# Fitting a nanobody to the loops of PTPN20

The site on human tyrosine-protein phosphatase non-receptor type 20 (PTPN20) poses a mixed chemical problem. Built almost entirely of loops, it sets arginines beside acidic residues, among isoleucines, tyrosines and glycines. A binder has to cover the greasy parts without leaving a buried charge or backbone group unpaired.

The target sequence: IMQEFMALELKNLPGEFNSGNQPSNREKNRYRDILPYDSTRVPLGKSKDYINASYIRIVNCGEEYFYIATQGPLLSTIDDFWQMVLENNSNVIAMITREIEGGIIKCYHYWPISLKKPLELKHFRVFLENYQILQYFIIRMFQVVEKSTGTSHSVKQLQFTKWPDHGTPASADSFIKYIRYARKSHLTGPMVVHCSAGIGRTGVFLCVDVVFCAIVKNCSFNIMDIVAQMREQRSGMVQTKEQYHFCYDIVLEV

The starting nanobody (VHH): QVQLQESGGGLVQPGGSLRLSCAASGFTFSDYAMSWVRQAPGEGREWVSVISYSGGYTYYADSVKGRFTIARDNVKNTLYLLMDSLKSDDTAVYYCAKEGSHLSYGDYSPLEGYFDYWGQGTQVTVSS

Predicted structure:
Amino acid sequence: IMQEFMALELKNLPGEFNSGNQPSNREKNRYRDILPYDSTRVPLGKSKDYINASYIRIVNCGEEYFYIATQGPLLSTIDDFWQMVLENNSNVIAMITREIEGGIIKCYHYWPISLKKPLELKHFRVFLENYQILQYFIIRMFQVVEKSTGTSHSVKQLQFTKWPDHGTPASADSFIKYIRYARKSHLTGPMVVHCSAGIGRTGVFLCVDVVFCAIVKNCSFNIMDIVAQMREQRSGMVQTKEQYHFCYDIVLEV
Amino acid sequence: QVQLQESGGGLVQPGGSLRLSCAASGFTFSDYAMSWVRQAPGEGREWVSVISYSGGYTYYADSVKGRFTIARDNVKNTLYLLMDSLKSDDTAVYYCAKEGSHLSYGDYSPLEGYFDYWGQGTQVTVSS
């Protein structure tokens, strides 16, 4: 496990970050050094505007699993985030962070606060229709209405609230239930998955989701290969050796 | 030699106002987001507010939202916190903190891993 992670860390990946490094896009990045590759970034609209988000396609046993890995939205990027979700027809958002952890902002509160008042954006109105607070995660149902057409789109957000401030969860069970629920909720488009930077916890989620799908189909899988595929499409996916080890820990419990 | 020097603290009555300043030197101030963090007696550090490197975006802890305003002057290399409607719960040492150059998730203490330099702090006391 440790040797695999070190091999992944030493691999030189040729990719460019020109769009994320443009001065006009500097404030759209939560972390200055966590950027999408130009080749896999998610474009916004016909002008292909910038958002810190990457398409991730993982192939295992001839099956393709499609995701968007992205940072936690900033105040300046809330409109862009909802535009990305709608333009890609995504119906699931997996949020693997609290808004503030240990006094550090991990993600802006990008959804409507109450059932009574929608979130008013430039091109969209987002309604919170209902929510459920479970032991390990919060389920929020949104209706997103495009102002120009009146077209509406249903989005389910699943916020995992039990990732510790330090390290990885002591028990894999809660995260397993979360991932299975997210996969069961998926209907259209890529799953949108984010934490704070969109590489660490996000990478663990994607890896384990692919493995669970492989197990259901009696297919083989290789965690190192899955992580290698992700890292080709978004730099640094599965950020730490502890997160990498946790992917194995989760799989062994199943 | 990064230096952050806070000033403007003091004793104030409930409902009063204070303006904190943080003079920055030893780095390119306009390249980094800056934060205020406070620590009440016997408690851990609590993040208060952050401002983006250009000053275009701000965010606040719920406990101070609507009462505090963060600002920066990139010409004078100075960070500000305007505190209005002060409460006894706002009594703390207030620190200016510089965003680290290589932010990551992991096993860091969030404050130690997120901020690489801190000021000496300035005391704010809210009492009648």

Numbering runs sequentially along each chain and follows no antibody scheme. Every structure and binding outcome here comes from computation rather than experiment. Each design edits the best binder so far, called the parent sequence.

## CDR3 and CDR2

The first design changes S to L at position 101, in CDR3, and predicted binding stays just as poor. Neither the starting nanobody nor this greasier version settles into a reliable pose, so there are no contacts to interpret. Serine stays.

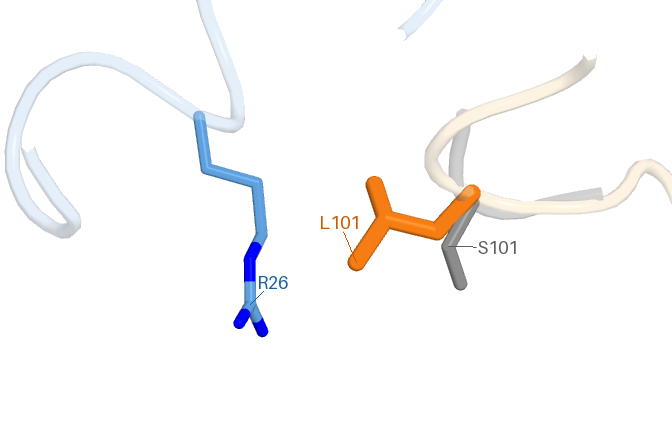
S to L at position 101 near target R26, with the old binder laid onto the new pose, the old side chain gray, the new one orange and the target blue. Each close-up shows one of several predicted models, with close polar atoms joined by dashes; the text goes by what most predictions agree on, which may be fewer bonds.

Against the parent sequence, T to V at position 58 with Y to R at position 105 is predicted to roughly tie on binding. Removing a CDR2 hydroxyl and adding a CDR3 charge leaves the placement uncertain, and neither edit is kept.

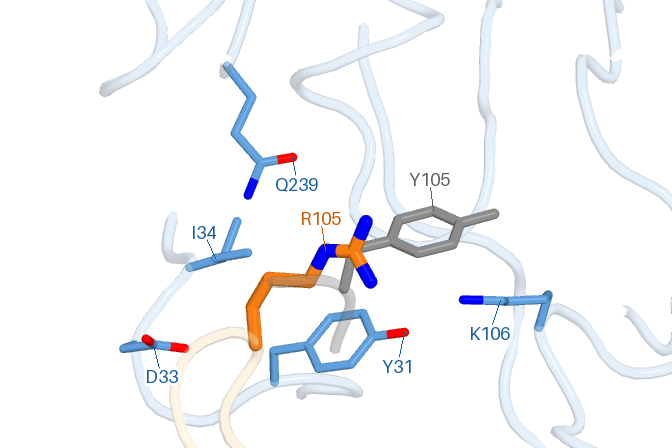
Y to R at position 105, old binder overlaid on the new pose, with target Y31, D33, I34, K106 and Q239.

With D to E at position 107, binding is expected to stay about level. The acid reaches one methylene further, but there is still no dependable pose, and the parent is unchanged.

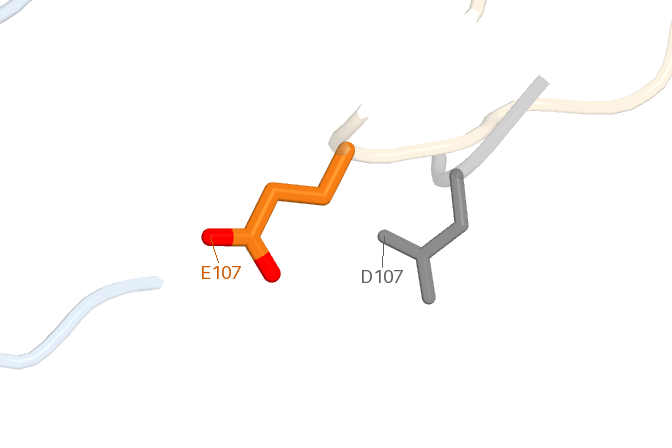
D to E at position 107, old binder overlaid, with no target residue near enough to draw.

For Y to S at position 57, in CDR2, the takeaway is that predicted binding improves. The nanobody now takes a defined pose, in which its S57 grazes target H109. So light a touch hardly explains the gain, though the smaller side chain may let the loop settle. This design becomes the parent.

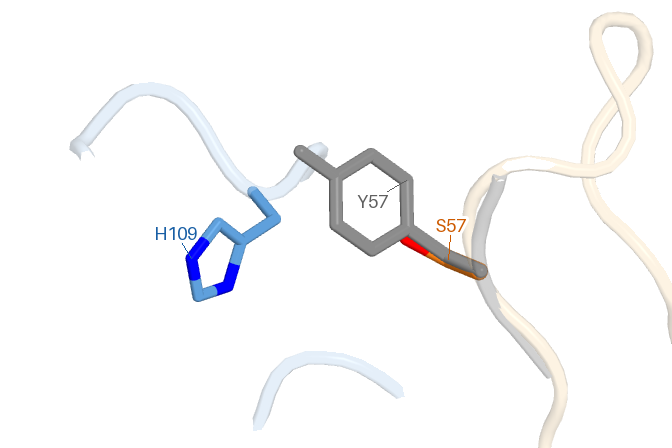
Y to S at position 57, old binder overlaid, beside target H109.

## Around target R32, D33 and H109

S to Y at position 57 with S to E at position 104 probably loses to the parent sequence on predicted binding. In the parent, binder S104 rests against target R32 and hydrogen-bonds to target D33. After the edits, the pose is uncertain. A glutamate beside that aspartate could be unfavorable, but its effect cannot be separated from the returning tyrosine's. Both edits are dropped.

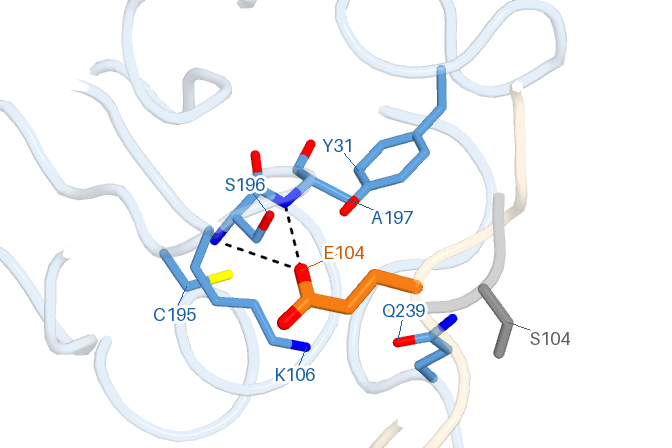
S to E at position 104, old binder overlaid, with target Y31, K106, C195, S196, A197 and Q239.

The next design combines V to S at position 50, S to Y at 57, S to E at 104, G to A at 106 and D to E at 107. Binding is expected to increase relative to the parent sequence.

In CDR2, S50 only brushes target I100 and G103, where valine packed against target I100 and I105. Binder Y57 reaches further than serine, lying against target H109 and I113 and hydrogen-bonding to the H109 backbone. In CDR3, E104 trades serine's hydrogen bond for a salt bridge with target R32, at the price of sitting against the like-charged target D33. Binder A106 loses glycine's faint touch on that aspartate. Binder E107 forms a salt bridge with target R201 where the shorter acid had no steady partner, and the binder's Y108 gains packing on target H166.

All five edits carry forward, and none can take sole credit. Three have already appeared without benefit, so their value seems to depend on their neighbors.

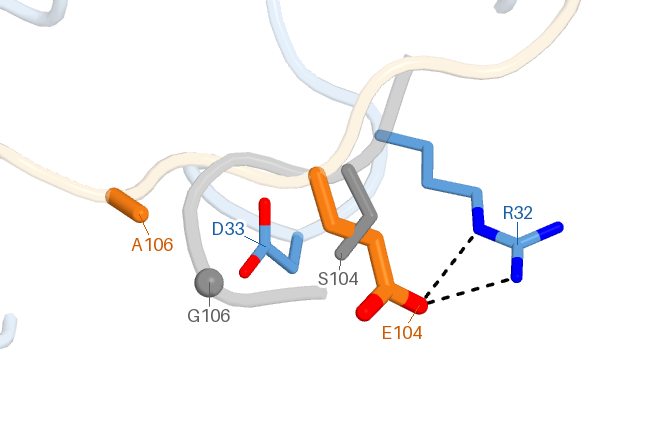
S to E at position 104 and G to A at position 106, with target R32 and D33.

## CDR2 and its surroundings

For S to Y at position 52, predicted binding holds about steady. Serine packs against target Y108, while tyrosine also reaches target I105 and H109 and hydrogen-bonds to the target C107 backbone. Binder W47 gains packing on target G102, binder Y53 and Y57 gain hydrogen bonds to target Y108 and the target W111 backbone respectively, and binder E104 loses contact with target D33. The richer contacts bring no evident advantage, and serine stays.

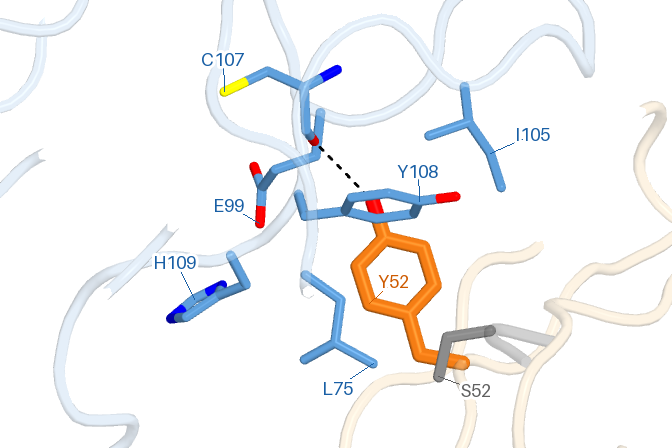
S to Y at position 52, with target L75, E99, I105, C107, Y108 and H109.

Against the parent sequence, Y to S at position 53, A to E at 61 and E to S at 107 are together predicted to win on binding. Binder Y53 packed on target L75 and hydrogen-bonded to the target S76 backbone, whereas serine just skims L75. Framework position 61 has no steady contact either way, and binder S107 gives up the salt bridge to target R201. The binder's Y108 also leaves target H166, and its Y114 loses a hydrogen bond to the target I105 backbone.

The gain is binder Y59 packing on target I105. Perhaps the nanobody sits better on that hydrophobic patch, but the contacts do not really explain the result. All three edits are kept.

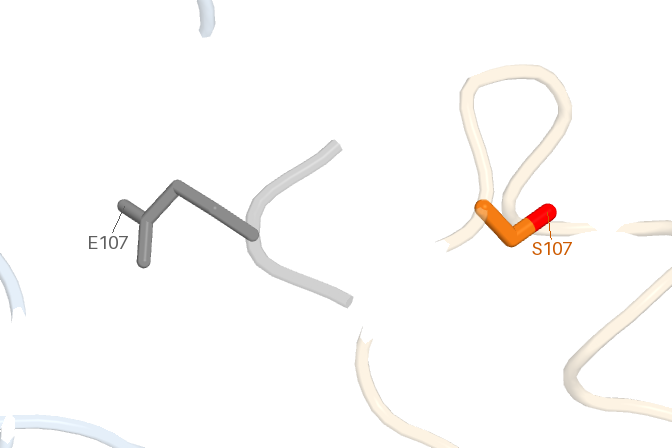
E to S at position 107, old binder overlaid, with no target residue near enough to draw.

## CDR3 and the neighboring loops

With G to D at position 56 and A to D at position 106, binding is expected to fall far below that of the parent sequence. Binder G56 had no steady contact, and A106 lightly touched target D33. With both acids present, no reliable pose remains. Either could be responsible, and neither is kept.

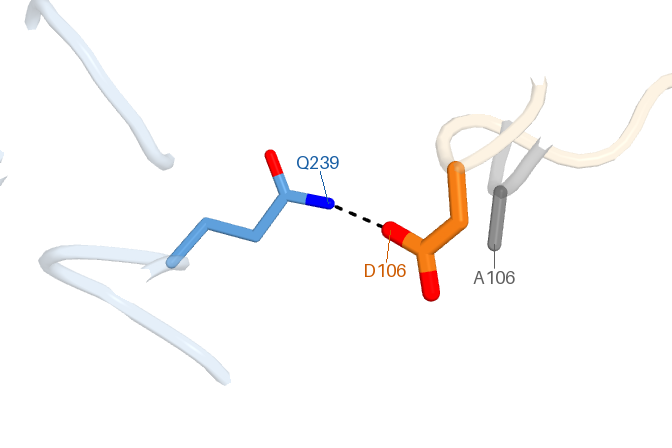
A to D at position 106, with target Q239.

For A to D at position 106 alone, predicted binding again deteriorates sharply, so this edit is enough to lose the pose. A plausible reason is that it brings a carboxylate up to target D33, where there was only a methyl group. The parent stands.

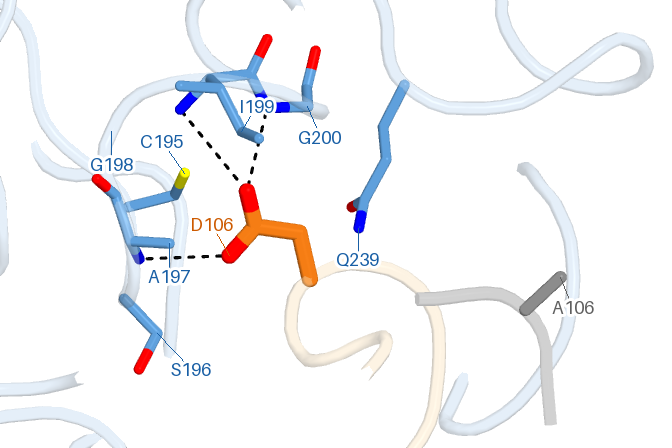
A to D at position 106, old binder overlaid, with target C195 through G200 and Q239.

A to W at position 33, L to T at 111 and Y to W at 114 are together predicted to lose heavily to the parent sequence. In the parent, binder A33 in CDR1 grazes target I105 and Y108, binder L111 covers target G103, and binder Y114 lies on target I104. The variant cannot be placed with confidence. The tryptophans may crowd this target loop, or threonine may cover it poorly, and all three edits are discarded.

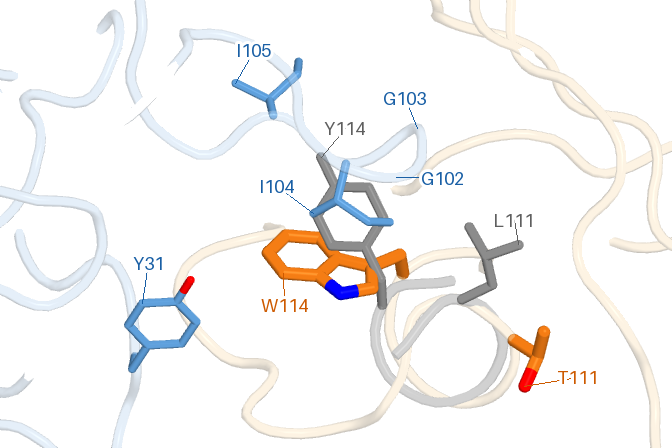
Y to W at position 114 and L to T at position 111, with target Y31 and G102 through I105.

With A to G at position 106, binding is expected to increase. Alanine's slight contact with target D33 disappears, and binder Y114 regains its hydrogen bond to the target I105 backbone. Glycine makes no steady contact itself, so its small size or backbone freedom may let CDR3 lie more comfortably. This design becomes the parent.

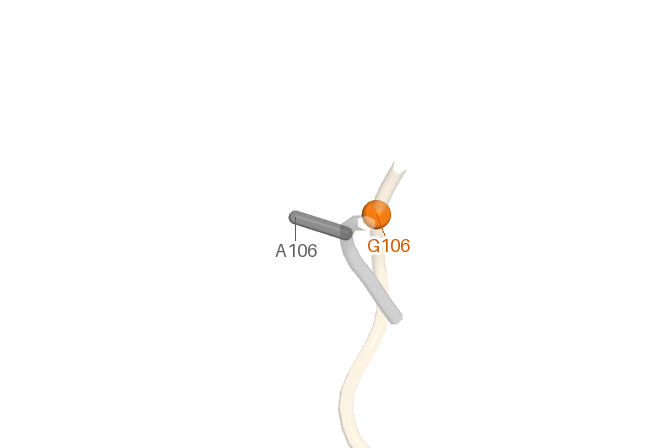
A to G at position 106, with no target residue near enough to draw.

## The target's isoleucine-rich loop and D33

For Y to S at position 59, the takeaway is a steep drop in predicted binding. The tyrosine hydrogen-bonds to target E99 and packs against target E99, I100 and I105, while the serine variant has no dependable pose. Serine keeps a hydroxyl but presumably lacks the reach and nonpolar surface to do either job. Tyrosine stays.

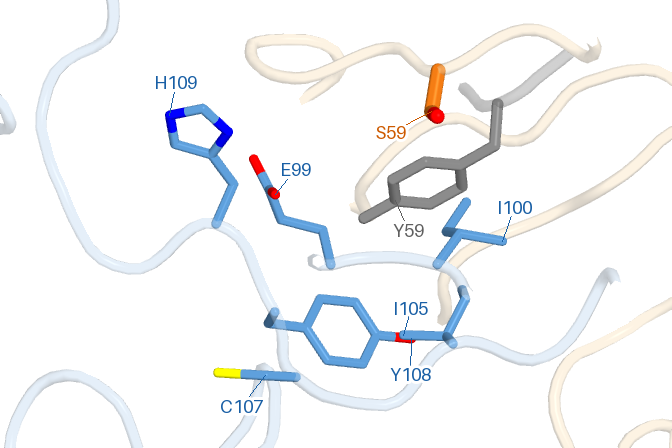
Y to S at position 59, with target E99, I100, I105, C107, Y108 and H109.

Against the parent sequence, D to R at position 31 with G to D at position 106 probably loses on predicted binding. Binder position 31 makes no steady contact before or after. Binder D106, unlike glycine, sits close to target D33, which supports the idea of charge repulsion. The contacts do not explain why a pose survives this aspartate when binder R31 accompanies it. Neither edit is kept.

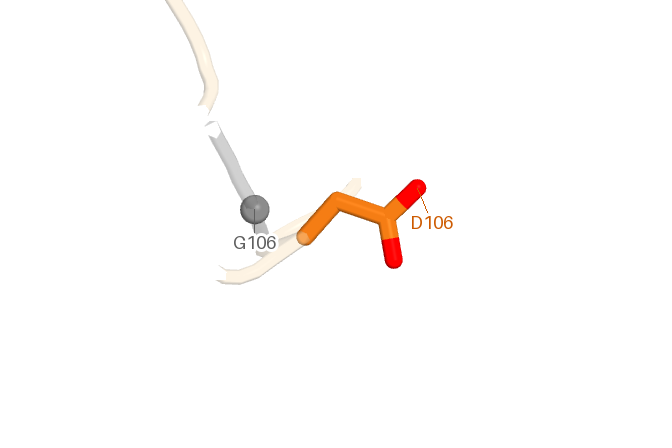
G to D at position 106, with no target residue near enough to draw.

With S to H at position 50 and L to T at position 111, binding is expected to decrease greatly. Binder S50 skimmed target I100 and G103, and binder L111 rested on that same glycine. With the edits, the pose becomes unreliable, and the parent is retained. Histidine may be too bulky here. Both designs containing T111 fare badly, which casts suspicion on it, but it is never tested alone.

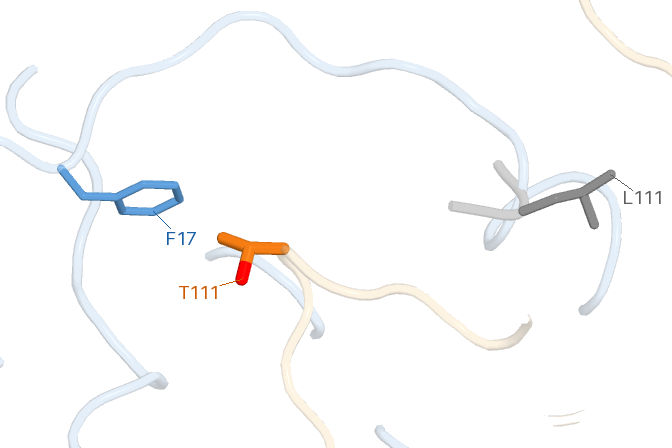
L to T at position 111, old binder overlaid, with target F17.

## The interface as a whole

The best design is the one that restores glycine at position 106. Its modelled interface is confident, and its predicted binding is far better than the starting nanobody's. Its net edits are V to S at position 50, Y to S at 53, A to E at 61, S to E at 104 and D to S at 107.

Its sequence: QVQLQESGGGLVQPGGSLRLSCAASGFTFSDYAMSWVRQAPGEGREWVSSISSSGGYTYYEDSVKGRFTIARDNVKNTLYLLMDSLKSDDTAVYYCAKEGSHLEYGSYSPLEGYFDYWGQGTQVTVSS

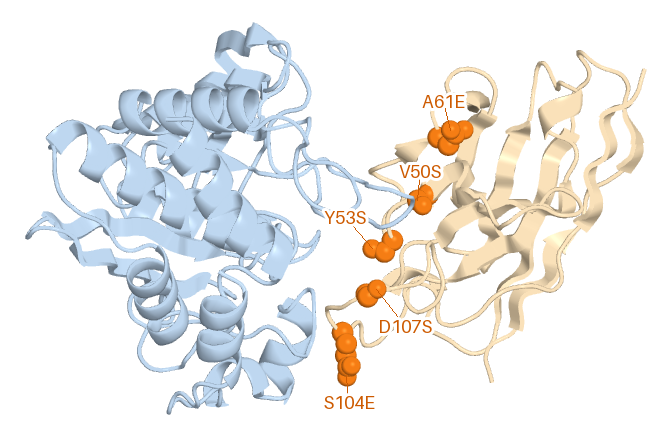
The whole final complex, with the target pale blue, the binder pale orange and the side chains that differ from the start as orange spheres.

The predictions favor aromatic and hydrophobic side chains around the target's isoleucine-rich loop. Binder Y59 has the clearest support, offering a ring to target I100 and I105 and a hydroxyl to target E99. Binder W47 and L111 cover target G103, binder Y114 lies on target I104, and binder S52 and Y57 meet target Y108, with Y57 also contacting target L75 and H109.

On the charged side, the models favor CDR3 lying along the target backbone. Binder H102 packs on target R32, binder L103 makes a backbone-to-backbone hydrogen bond with it, and binder E104 pairs with its charge despite the nearby target D33. Binder Y105 sets its ring among target Y31, I34, A197 and I199 and hydrogen-bonds to target Q239. These roles rest on modelled contacts, since no edit isolates them.

The predictions prefer glycine at binder position 106 and disfavor aspartate there, as they disfavor trimming Y59 to serine. More tentatively, because the edits came in groups, they argue against extra bulk at binder positions 33, 50 and 114 and against threonine in place of L111.